How does an antibody grip a surface made largely of loops, with acidic and basic side chains scattered among small nonpolar patches? Burying a charge costs it its water, so a binder must offer a partner in return while fitting closely against the uncharged parts. Our target, a cupin domain-containing protein from Actinomycetes, poses this problem.

The target sequence: MHIVEDSDTFTADSLADYRERLRTPGLSLGTYSIPAGAVDPQQPHTEDEVYICLRGRATLRGADADLPILPGTVAFVAAGEEHRFVDVEEDLVVVVAFGPAEYTNAGLAEGARS

The starting antibody Fv: VH: EVQLQESGPSLVKPSQTLSLTCSVTGDSVGSDDWSWIRKFPGNKLEYMGYIFTDGYSVYHPSLKSRISITRDTSKNQYYLQLNSVTTEDTATYYCASGKLEVWGAGTTVTVSS VL: DIVLTQSPATLSVTPGDSVSLSCRASQSIIIVLHWYQQKSHESPRLLIKYAEYLESGIPSRFSGSGSGTDFTLSINSVETEDFGMYFCQQYRNFRYTFGGGTKLEIK

Predicted structure:
Amino acid sequence: MHIVEDSDTFTADSLADYRERLRTPGLSLGTYSIPAGAVDPQQPHTEDEVYICLRGRATLRGADADLPILPGTVAFVAAGEEHRFVDVEEDLVVVVAFGPAEYTNAGLAEGARS
Amino acid sequence: EVQLQESGPSLVKPSQTLSLTCSVTGDSVGSDDWSWIRKFPGNKLEYMGYIFTDGYSVYHPSLKSRISITRDTSKNQYYLQLNSVTTEDTATYYCASGKLEVWGAGTTVTVSS
Amino acid sequence: DIVLTQSPATLSVTPGDSVSLSCRASQSIIIVLHWYQQKSHESPRLLIKYAEYLESGIPSRFSGSGSGTDFTLSINSVETEDFGMYFCQQYRNFRYTFGGGTKLEIK
Repeated sequence: MHIVEDSDTFTADSLADYRERLRTPGLSLGTYSIPAGAVDPQQPHTEDEVYICLRGRATLRGADADLPILPGTVAFVAAGEEHRFVDVEEDLVVVVAFGPAEYTNAGLAEGARS
Repeated sequence: EVQLQESGPSLVKPSQTLSLTCSVTGDSVGSDDWSWIRKFPGNKLEYMGYIFTDGYSVYHPSLKSRISITRDTSKNQYYLQLNSVTTEDTATYYCASGKLEVWGAGTTVTVSS
Repeated sequence: DIVLTQSPATLSVTPGDSVSLSCRASQSIIIVLHWYQQKSHESPRLLIKYAEYLESGIPSRFSGSGSGTDFTLSINSVETEDFGMYFCQQYRNFRYTFGGGTKLEIK
């Protein structure tokens, strides 16, 4: 067992910035930081994910719902579900955990392996 | 089947605004994400930015002060506007789907006095 | 920005040869590496997504491999229609970058 270092670090400049911190076959984890007022450019992922907000204030917009995001909020997003952070009012720092590790299911979406 | 076609001027003077149109068929502009990319002389490709299904746009940081990407869902078109062009903006401009899976044929724009 | 370095810059071959094109990333992009072909006066054509997944309609003589920082596009038995430019492209962290390209030309 070990500590996953730097998981709470704000690393964005003018765009959102994602830093992967841990990768195993069963999960991956990283820190997503978004400057206040910036647009979140993310697209749906092929894996289930959990967001844990450490700092900031924003809204997580899905197809049918908007969820308030504040420090301590834990949000679940299913694989393939459309979502984006909007109305980023304060510099946002979110831990993102994927299960299984990010991109493990990319082959299911893309079909045949070359 | 999604198809994309760029249109606009082939020659623009320095300090002017470059305006290009992408016409989309086989999909709704409002139902998907769309991108602009350019290829400089010498084959260097640069991603310029894109527009989301909800109308928000994201731009390359080096262009953010002078670029605009917009759309018109009633015409099924989206647009590139690049302000204050210099000769260094001479390139072939491509529209493409948001994940760059389908590209237009490209339009060559020369910036010259 | 993540820099993608392609090598060689030019590859001169005879039809029927098998070739490998290299793309190296300045930092890990996991598997988020795509390959494009561009022939003269044509738009880029997507060949391979996520390092190894062949796009629909692309001939099986094309294949991709790699992860992390080192990636390879392979063409088994090059055909005359394959000559042109090949680009790698990455989309880690919402910052699309492209490699400088490899020109595949007839010897």

None of these antibodies has been made or assayed, and all structures and outcomes are computed. Numbering runs sequentially along each chain, and residues given no chain name belong to the target unless they are the ones being edited. Each round is compared with the working design, the best so far.

Are light-chain Ile30 to Trp and Phe94 to Tyr, together, beneficial, detrimental or neutral? Strongly detrimental, by prediction. Ile30 in CDR-L1 rests on target Tyr103, and Phe94 in CDR-L3 on Ala16, Tyr32, Pro41 and Gln42. After the edits, the model cannot place the antibody reliably. Extra bulk or a buried hydroxyl could be responsible, but we cannot separate the two.

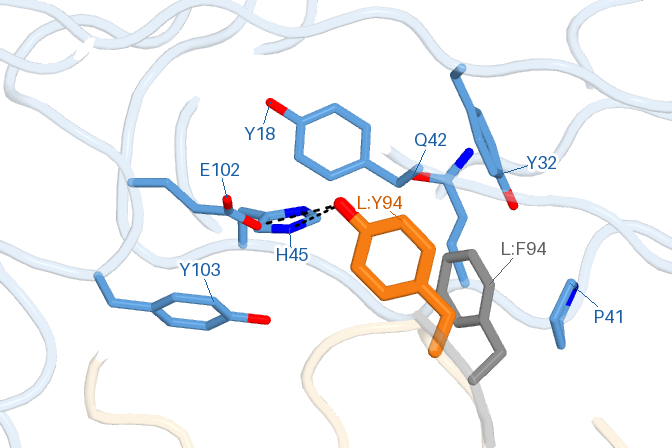
Light-chain Phe94 to Tyr near target Tyr32, Pro41 and Gln42, with the old side chain gray, the new one orange and target residues blue. Here and below, any dashes link polar atoms that lie close in one sampled model; the text follows the consensus of the predictions, so the two can differ.

Does heavy-chain Ser57 to Ala leave binding intact? Yes, predicted binding is essentially untouched. This CDR-H2 serine has no stable contact, and alanine only grazes target Val39, so the hydroxyl seems dispensable. We keep serine.

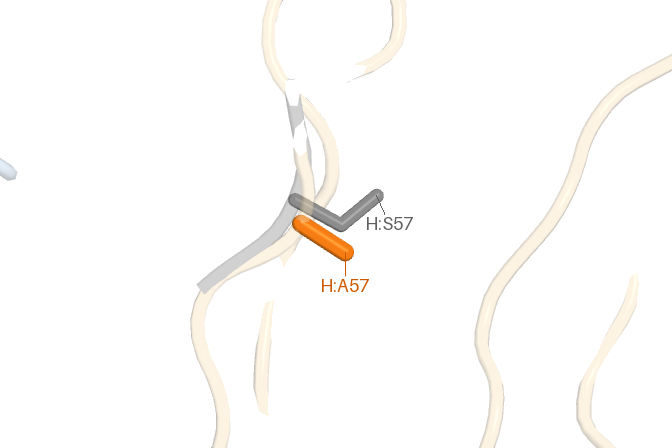
Heavy-chain Ser57 to Ala, with no target residue near enough to draw.

Does heavy-chain Tyr56 to Asp raise, lower or preserve binding? It raises predicted binding, and joins the working design. The CDR-H2 tyrosine lies against target Val39; aspartate keeps that contact and adds a salt bridge to Arg84, plausibly suiting this basic patch better. Elsewhere, light-chain Arg92 gains a bridge to Glu20, while light-chain Arg95 loses one to Asp13.

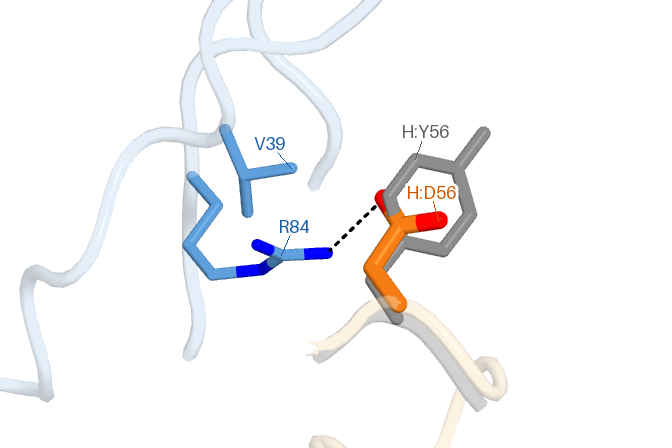
Heavy-chain Tyr56 to Asp beside target Val39 and Arg84.

How would you class light-chain Val32 to Ala with Tyr91 to Asp? The pair is predicted to be beneficial, and both are carried forward. Alanine touches target Tyr103 more lightly than valine, and position 91 in CDR-L3 has no lasting contact either way. But light-chain Arg92 gains a salt bridge to Glu102 and a hydrogen bond to Tyr103, even as contacts to Glu110 are lost. Smaller neighbours may let that arginine settle, though neither edit can take the credit alone.

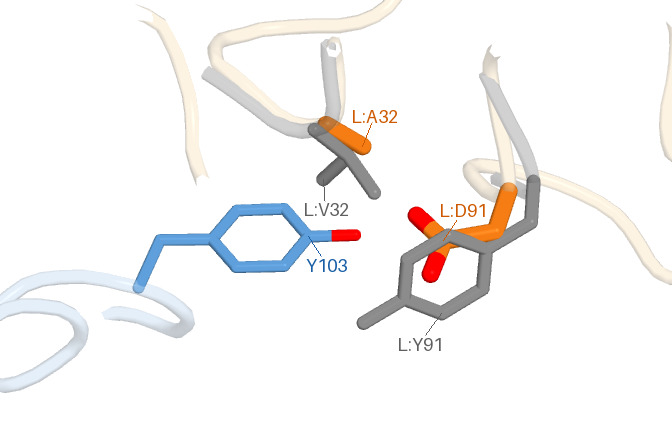
Light-chain Val32 to Ala and Tyr91 to Asp, with target Tyr103.

Does binding survive heavy-chain Asp33 to Tyr and Ser57 to Ala, plus light-chain Tyr53 to Phe? Yes, with little predicted change. Tyr33 in CDR-H1 leans more fully on target Gln43, position 57 still skims Val39, and Phe53 covers Ala106 and Gly107 as tyrosine does. Light-chain Lys49 regains its bridge to Glu110, yet the added contact brings no clear gain, and we adopt nothing.

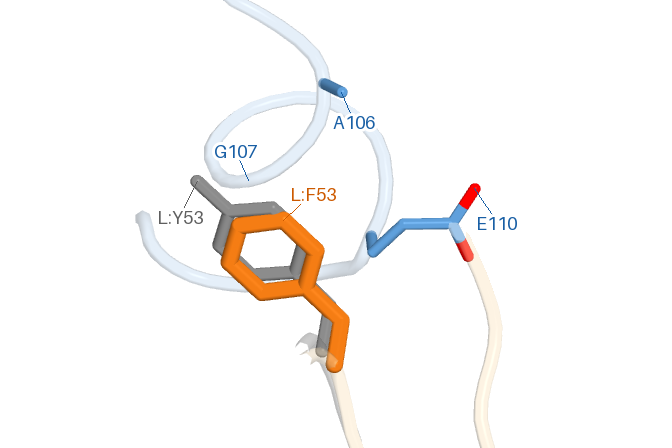
Light-chain Tyr53 to Phe beside target Ala106, Gly107 and Glu110.

Which way does binding move with heavy-chain Gly98 to Val and light-chain Tyr53 to Phe and Asn93 to Lys? Upward, by prediction, and all three enter the working design. Val98 in CDR-H3 reaches target Gln43, which glycine does not hold. Lys93 pairs with Asp17, where asparagine by now has no stable partner. Phe53 extends along the target helix to Glu110 and on to Arg113, although heavy-chain Asp56 loses its bridge to Arg84. Since Phe53 also appears in the previous, neutral round, valine and lysine are the likelier contributors.

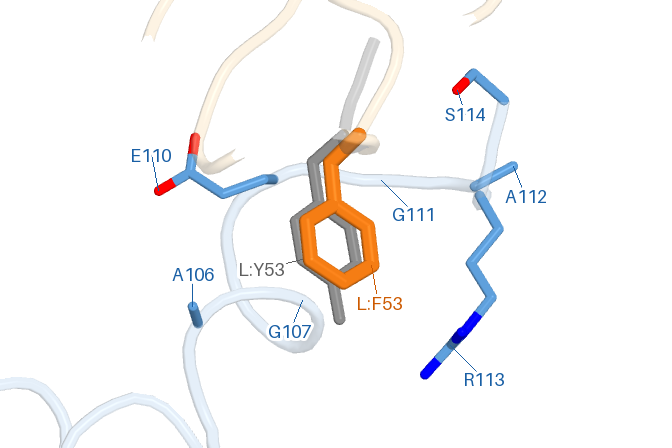
Light-chain Tyr53 to Phe with target Ala106, Gly107, Glu110 and Arg113.

Are light-chain Phe94 to Leu and Arg95 to Lys helpful, harmful or neutral? Harmful to predicted binding. Leucine gives up the phenylalanine's contact with target Pro41 for one with Leu15, and lysine loses the arginine's faint touch on Leu15. Light-chain Lys93 also ends up near the like-charged Arg19. Aromatic rings stack well on proline, so losing that pairing is one plausible cost.

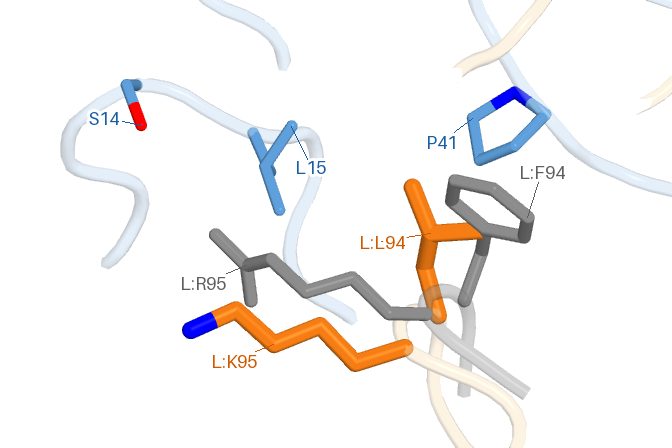
Light-chain Phe94 to Leu and Arg95 to Lys near target Leu15 and Pro41.

Does light-chain Leu54 to Ala leave binding intact? Yes, the prediction hardly moves. This CDR-L2 leucine only brushes target Glu110, Ala112 and Ser114, and alanine drops those contacts. The bridge from light-chain Lys49 to Glu110 also goes, without evident cost.

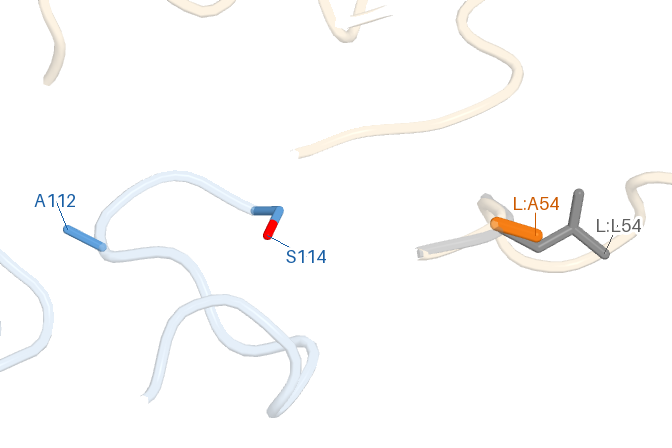
Light-chain Leu54 to Ala near target Ala112 and Ser114.

Does light-chain Leu54 to Val, then, raise, lower or preserve binding? It preserves predicted binding. Valine meets target Ser114 and makes a backbone hydrogen bond with Ala112. With leucine, alanine and valine performing alike, this side chain appears to matter little, and leucine stays.

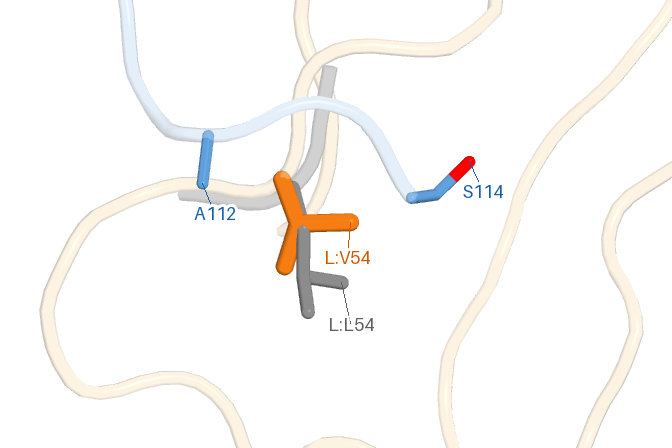
Light-chain Leu54 to Val near target Ala112 and Ser114.

What label fits light-chain Phe53 to His? Neutral, in the model. Histidine trades the broad contact from target Ala106 to Arg113 for a hydrogen bond to the Ala106 backbone and contact with Gly107. A polar ring apparently serves as well as a nonpolar one, and we retain phenylalanine.

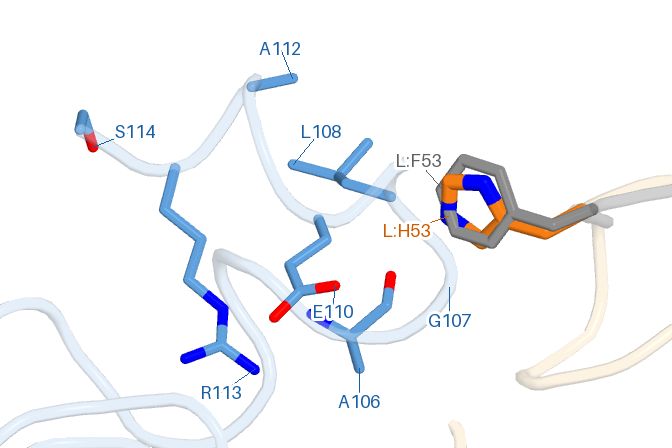
Light-chain Phe53 to His beside target Ala106, Gly107, Glu110 and Arg113.

Does binding hold up under heavy-chain Tyr50 to Phe and Phe52 to Trp? Yes, it is predicted to stay about level. In CDR-H2, Phe50 still lies on target Pro41 but cannot hydrogen-bond to its backbone. Trp52 adds Val39 and Asp40 to the existing Pro41 and Arg84 contacts. Loss and gain may cancel, or both may be small; neither edit is kept.

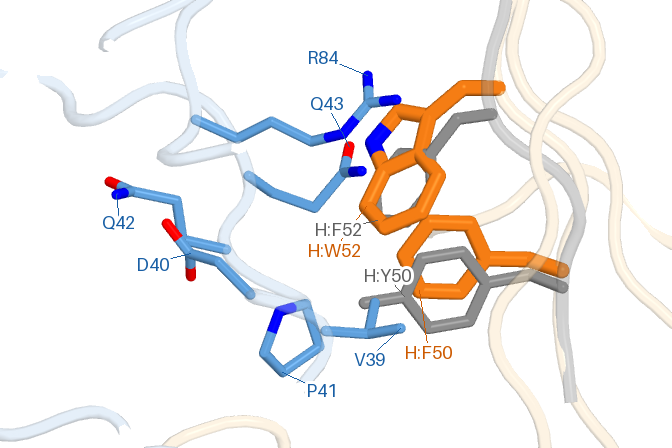
Heavy-chain Tyr50 to Phe and Phe52 to Trp around target Val39, Asp40, Pro41 and Arg84.

Do heavy-chain Asp56 to Gly and Val98 to Gly raise, lower or preserve binding? They lower predicted binding. Position 56, by now only loosely against target Val39 and Arg84, keeps just a trace of the latter, and position 98 nearly lets go of Gln43. Glycines also make loops more flexible, which could add to the cost.

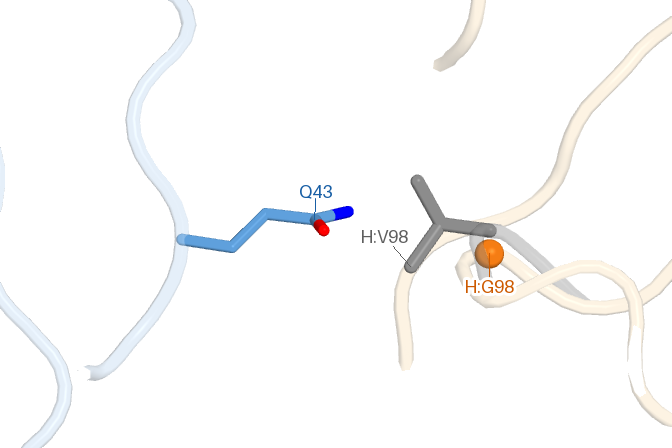
Heavy-chain Val98 to Gly beside target Gln43.

Is heavy-chain Val98 to Gly with light-chain Lys93 to Phe beneficial, detrimental or neutral? Detrimental, by prediction. The hold on target Gln43 fades again, and phenylalanine swaps the Asp17 salt bridge for a glancing touch on Tyr18. Both rounds that remove Val98 fare worse, which suggests that it matters, though neither removes it alone.

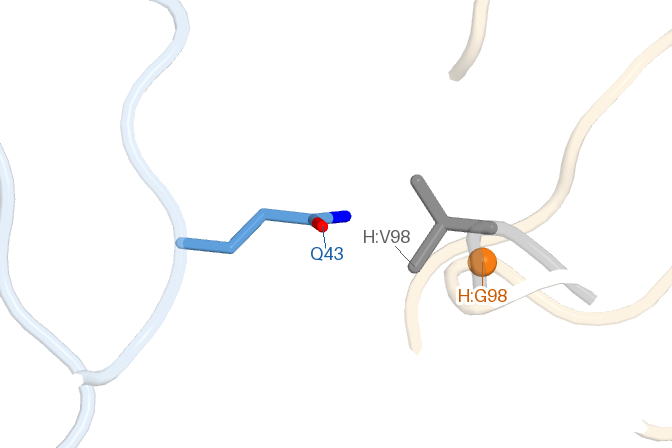
Heavy-chain Val98 to Gly, here in the second pairing, with target Gln43.

Does heavy-chain Lys99 to Leu leave binding intact? Yes, modelled binding is much the same. The CDR-H3 lysine hardly reaches target Gln43 and Pro44. Leucine lies against Arg113 and hydrogen-bonds to it through its own backbone, while light-chain Asp91 gains a bridge to that arginine. The contacts do not explain why this brings no gain, and lysine stays.

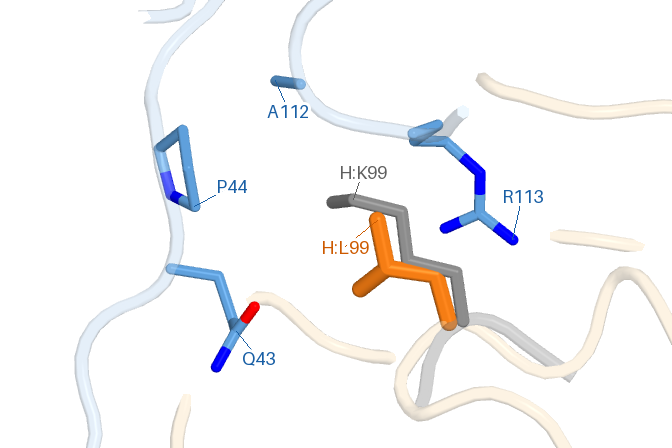
Heavy-chain Lys99 to Leu among target Gln43, Pro44 and Arg113.

Does binding rise, fall or hold with heavy-chain Thr53 to Gln and Asp54 to Asn, plus light-chain Glu52 to Ile? It is predicted to fall. Gln53 gains a hydrogen bond to target Glu82, but Asn54 replaces salt bridges to Arg61 and Arg84 with hydrogen bonding to Arg84 alone. Ile52 loses the glutamate's bridge to Arg113 and its backbone bonds with Ser114. Removing acids that face arginines probably outweighs the gain.

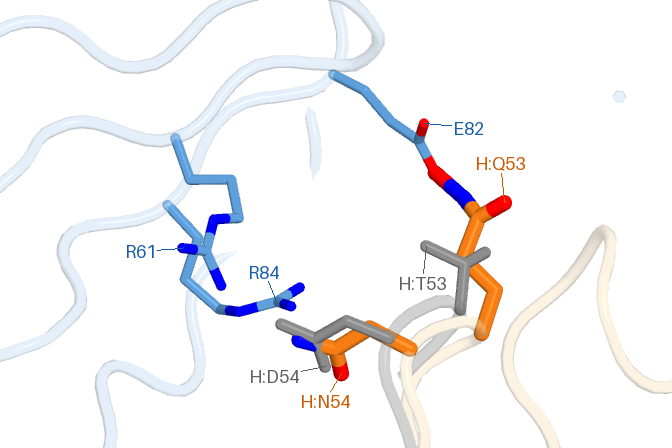
Heavy-chain Thr53 to Gln and Asp54 to Asn with target Arg61, Glu82 and Arg84.

How would you class light-chain Tyr50 to Arg, Phe53 to Asn and Leu54 to His? As detrimental to predicted binding. Arg50 bridges to target Glu110 and bonds to the Ala106 backbone, but abandons Tyr103. Asn53 merely skims Gly107, and His54 has no lasting contact. Light-chain Ala32 and Arg92 also lose interactions with Tyr103. A new charge pair seems a poor exchange for the aromatic cover of this region.

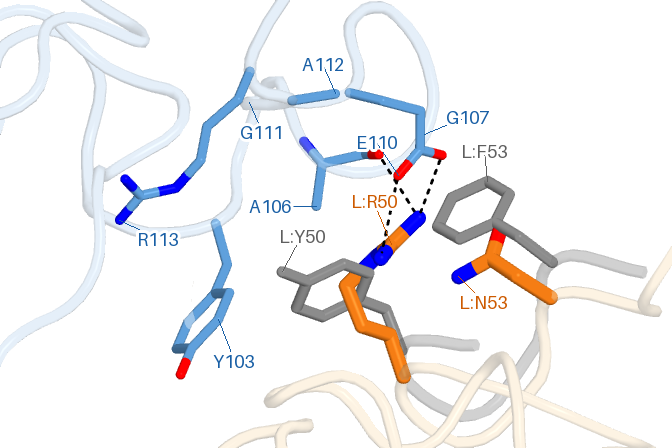
Light-chain Tyr50 to Arg and Phe53 to Asn along target Tyr103, Ala106, Gly107 and Glu110.

Do heavy-chain Asp54 to Gln and light-chain Arg92 to Leu leave binding intact? No, they impair predicted binding. Gln54 loses the bridges to target Arg61 and Arg84. Leu92 still touches Tyr103, but forfeits the hydrogen bond to it, the bridge to Glu102 and the contact with Tyr18. Heavy-chain contacts with Pro41 and Gln43 loosen too. Either lost charge could be responsible.

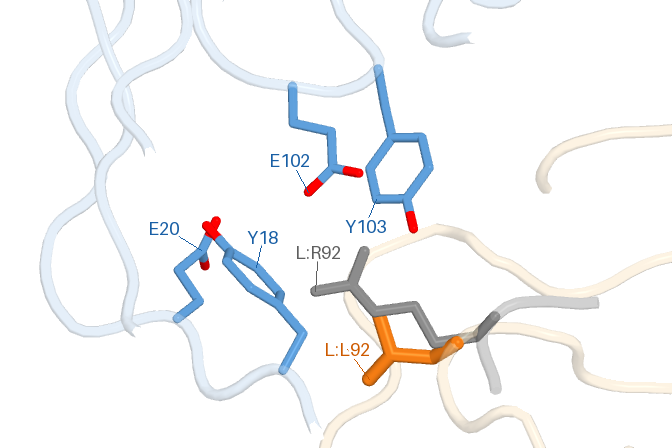
Light-chain Arg92 to Leu among target Tyr18, Glu102 and Tyr103.

The best design is therefore the one from round six, with a confidently modelled interface and far better predicted binding than the start. It carries heavy-chain Tyr56 to Asp and Gly98 to Val, and light-chain Val32 to Ala, Tyr91 to Asp, Tyr53 to Phe and Asn93 to Lys.

Its sequence: VH: EVQLQESGPSLVKPSQTLSLTCSVTGDSVGSDDWSWIRKFPGNKLEYMGYIFTDGDSVYHPSLKSRISITRDTSKNQYYLQLNSVTTEDTATYYCASVKLEVWGAGTTVTVSS VL: DIVLTQSPATLSVTPGDSVSLSCRASQSIIIALHWYQQKSHESPRLLIKYAEFLESGIPSRFSGSGSGTDFTLSINSVETEDFGMYFCQQDRKFRYTFGGGTKLEIK

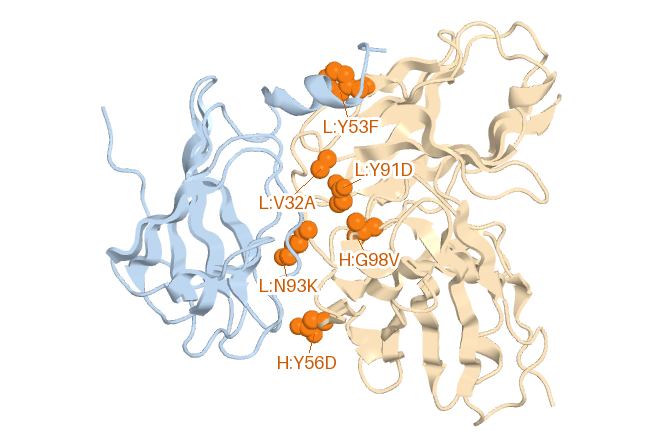
The final complex, with the target pale blue, the binder pale orange and side chains that differ from the start as orange spheres.

So what does this target want? The predictions favor matched charges: heavy-chain Asp54 against target Arg61 and Arg84, light-chain Glu52 against Arg113, light-chain Arg92 against Glu102, and light-chain Lys93 against Asp17. They also favor aspartate over tyrosine at heavy-chain 56, although its bridge to Arg84 comes and goes.

Between the charges, they favor aromatic rings on target Pro41, from heavy-chain 50 and 52 and light-chain 94, and heavy-chain Val98 against Gln43. Target Tyr103 is cupped by the aliphatic side chains of light-chain 30 to 32, while rings at light-chain 50 and 53 cover the adjoining helix. Heavy-chain 57 and 99 and light-chain 54 tolerate the substitutions tried.

The predictions argue against neutralizing the paired charges, stripping the rings from the helix, putting glycine at heavy-chain 98, or enlarging light-chain 30 and 94 together. Most of these lessons rest on combined edits, so they speak more firmly about groups of residues than about any single one.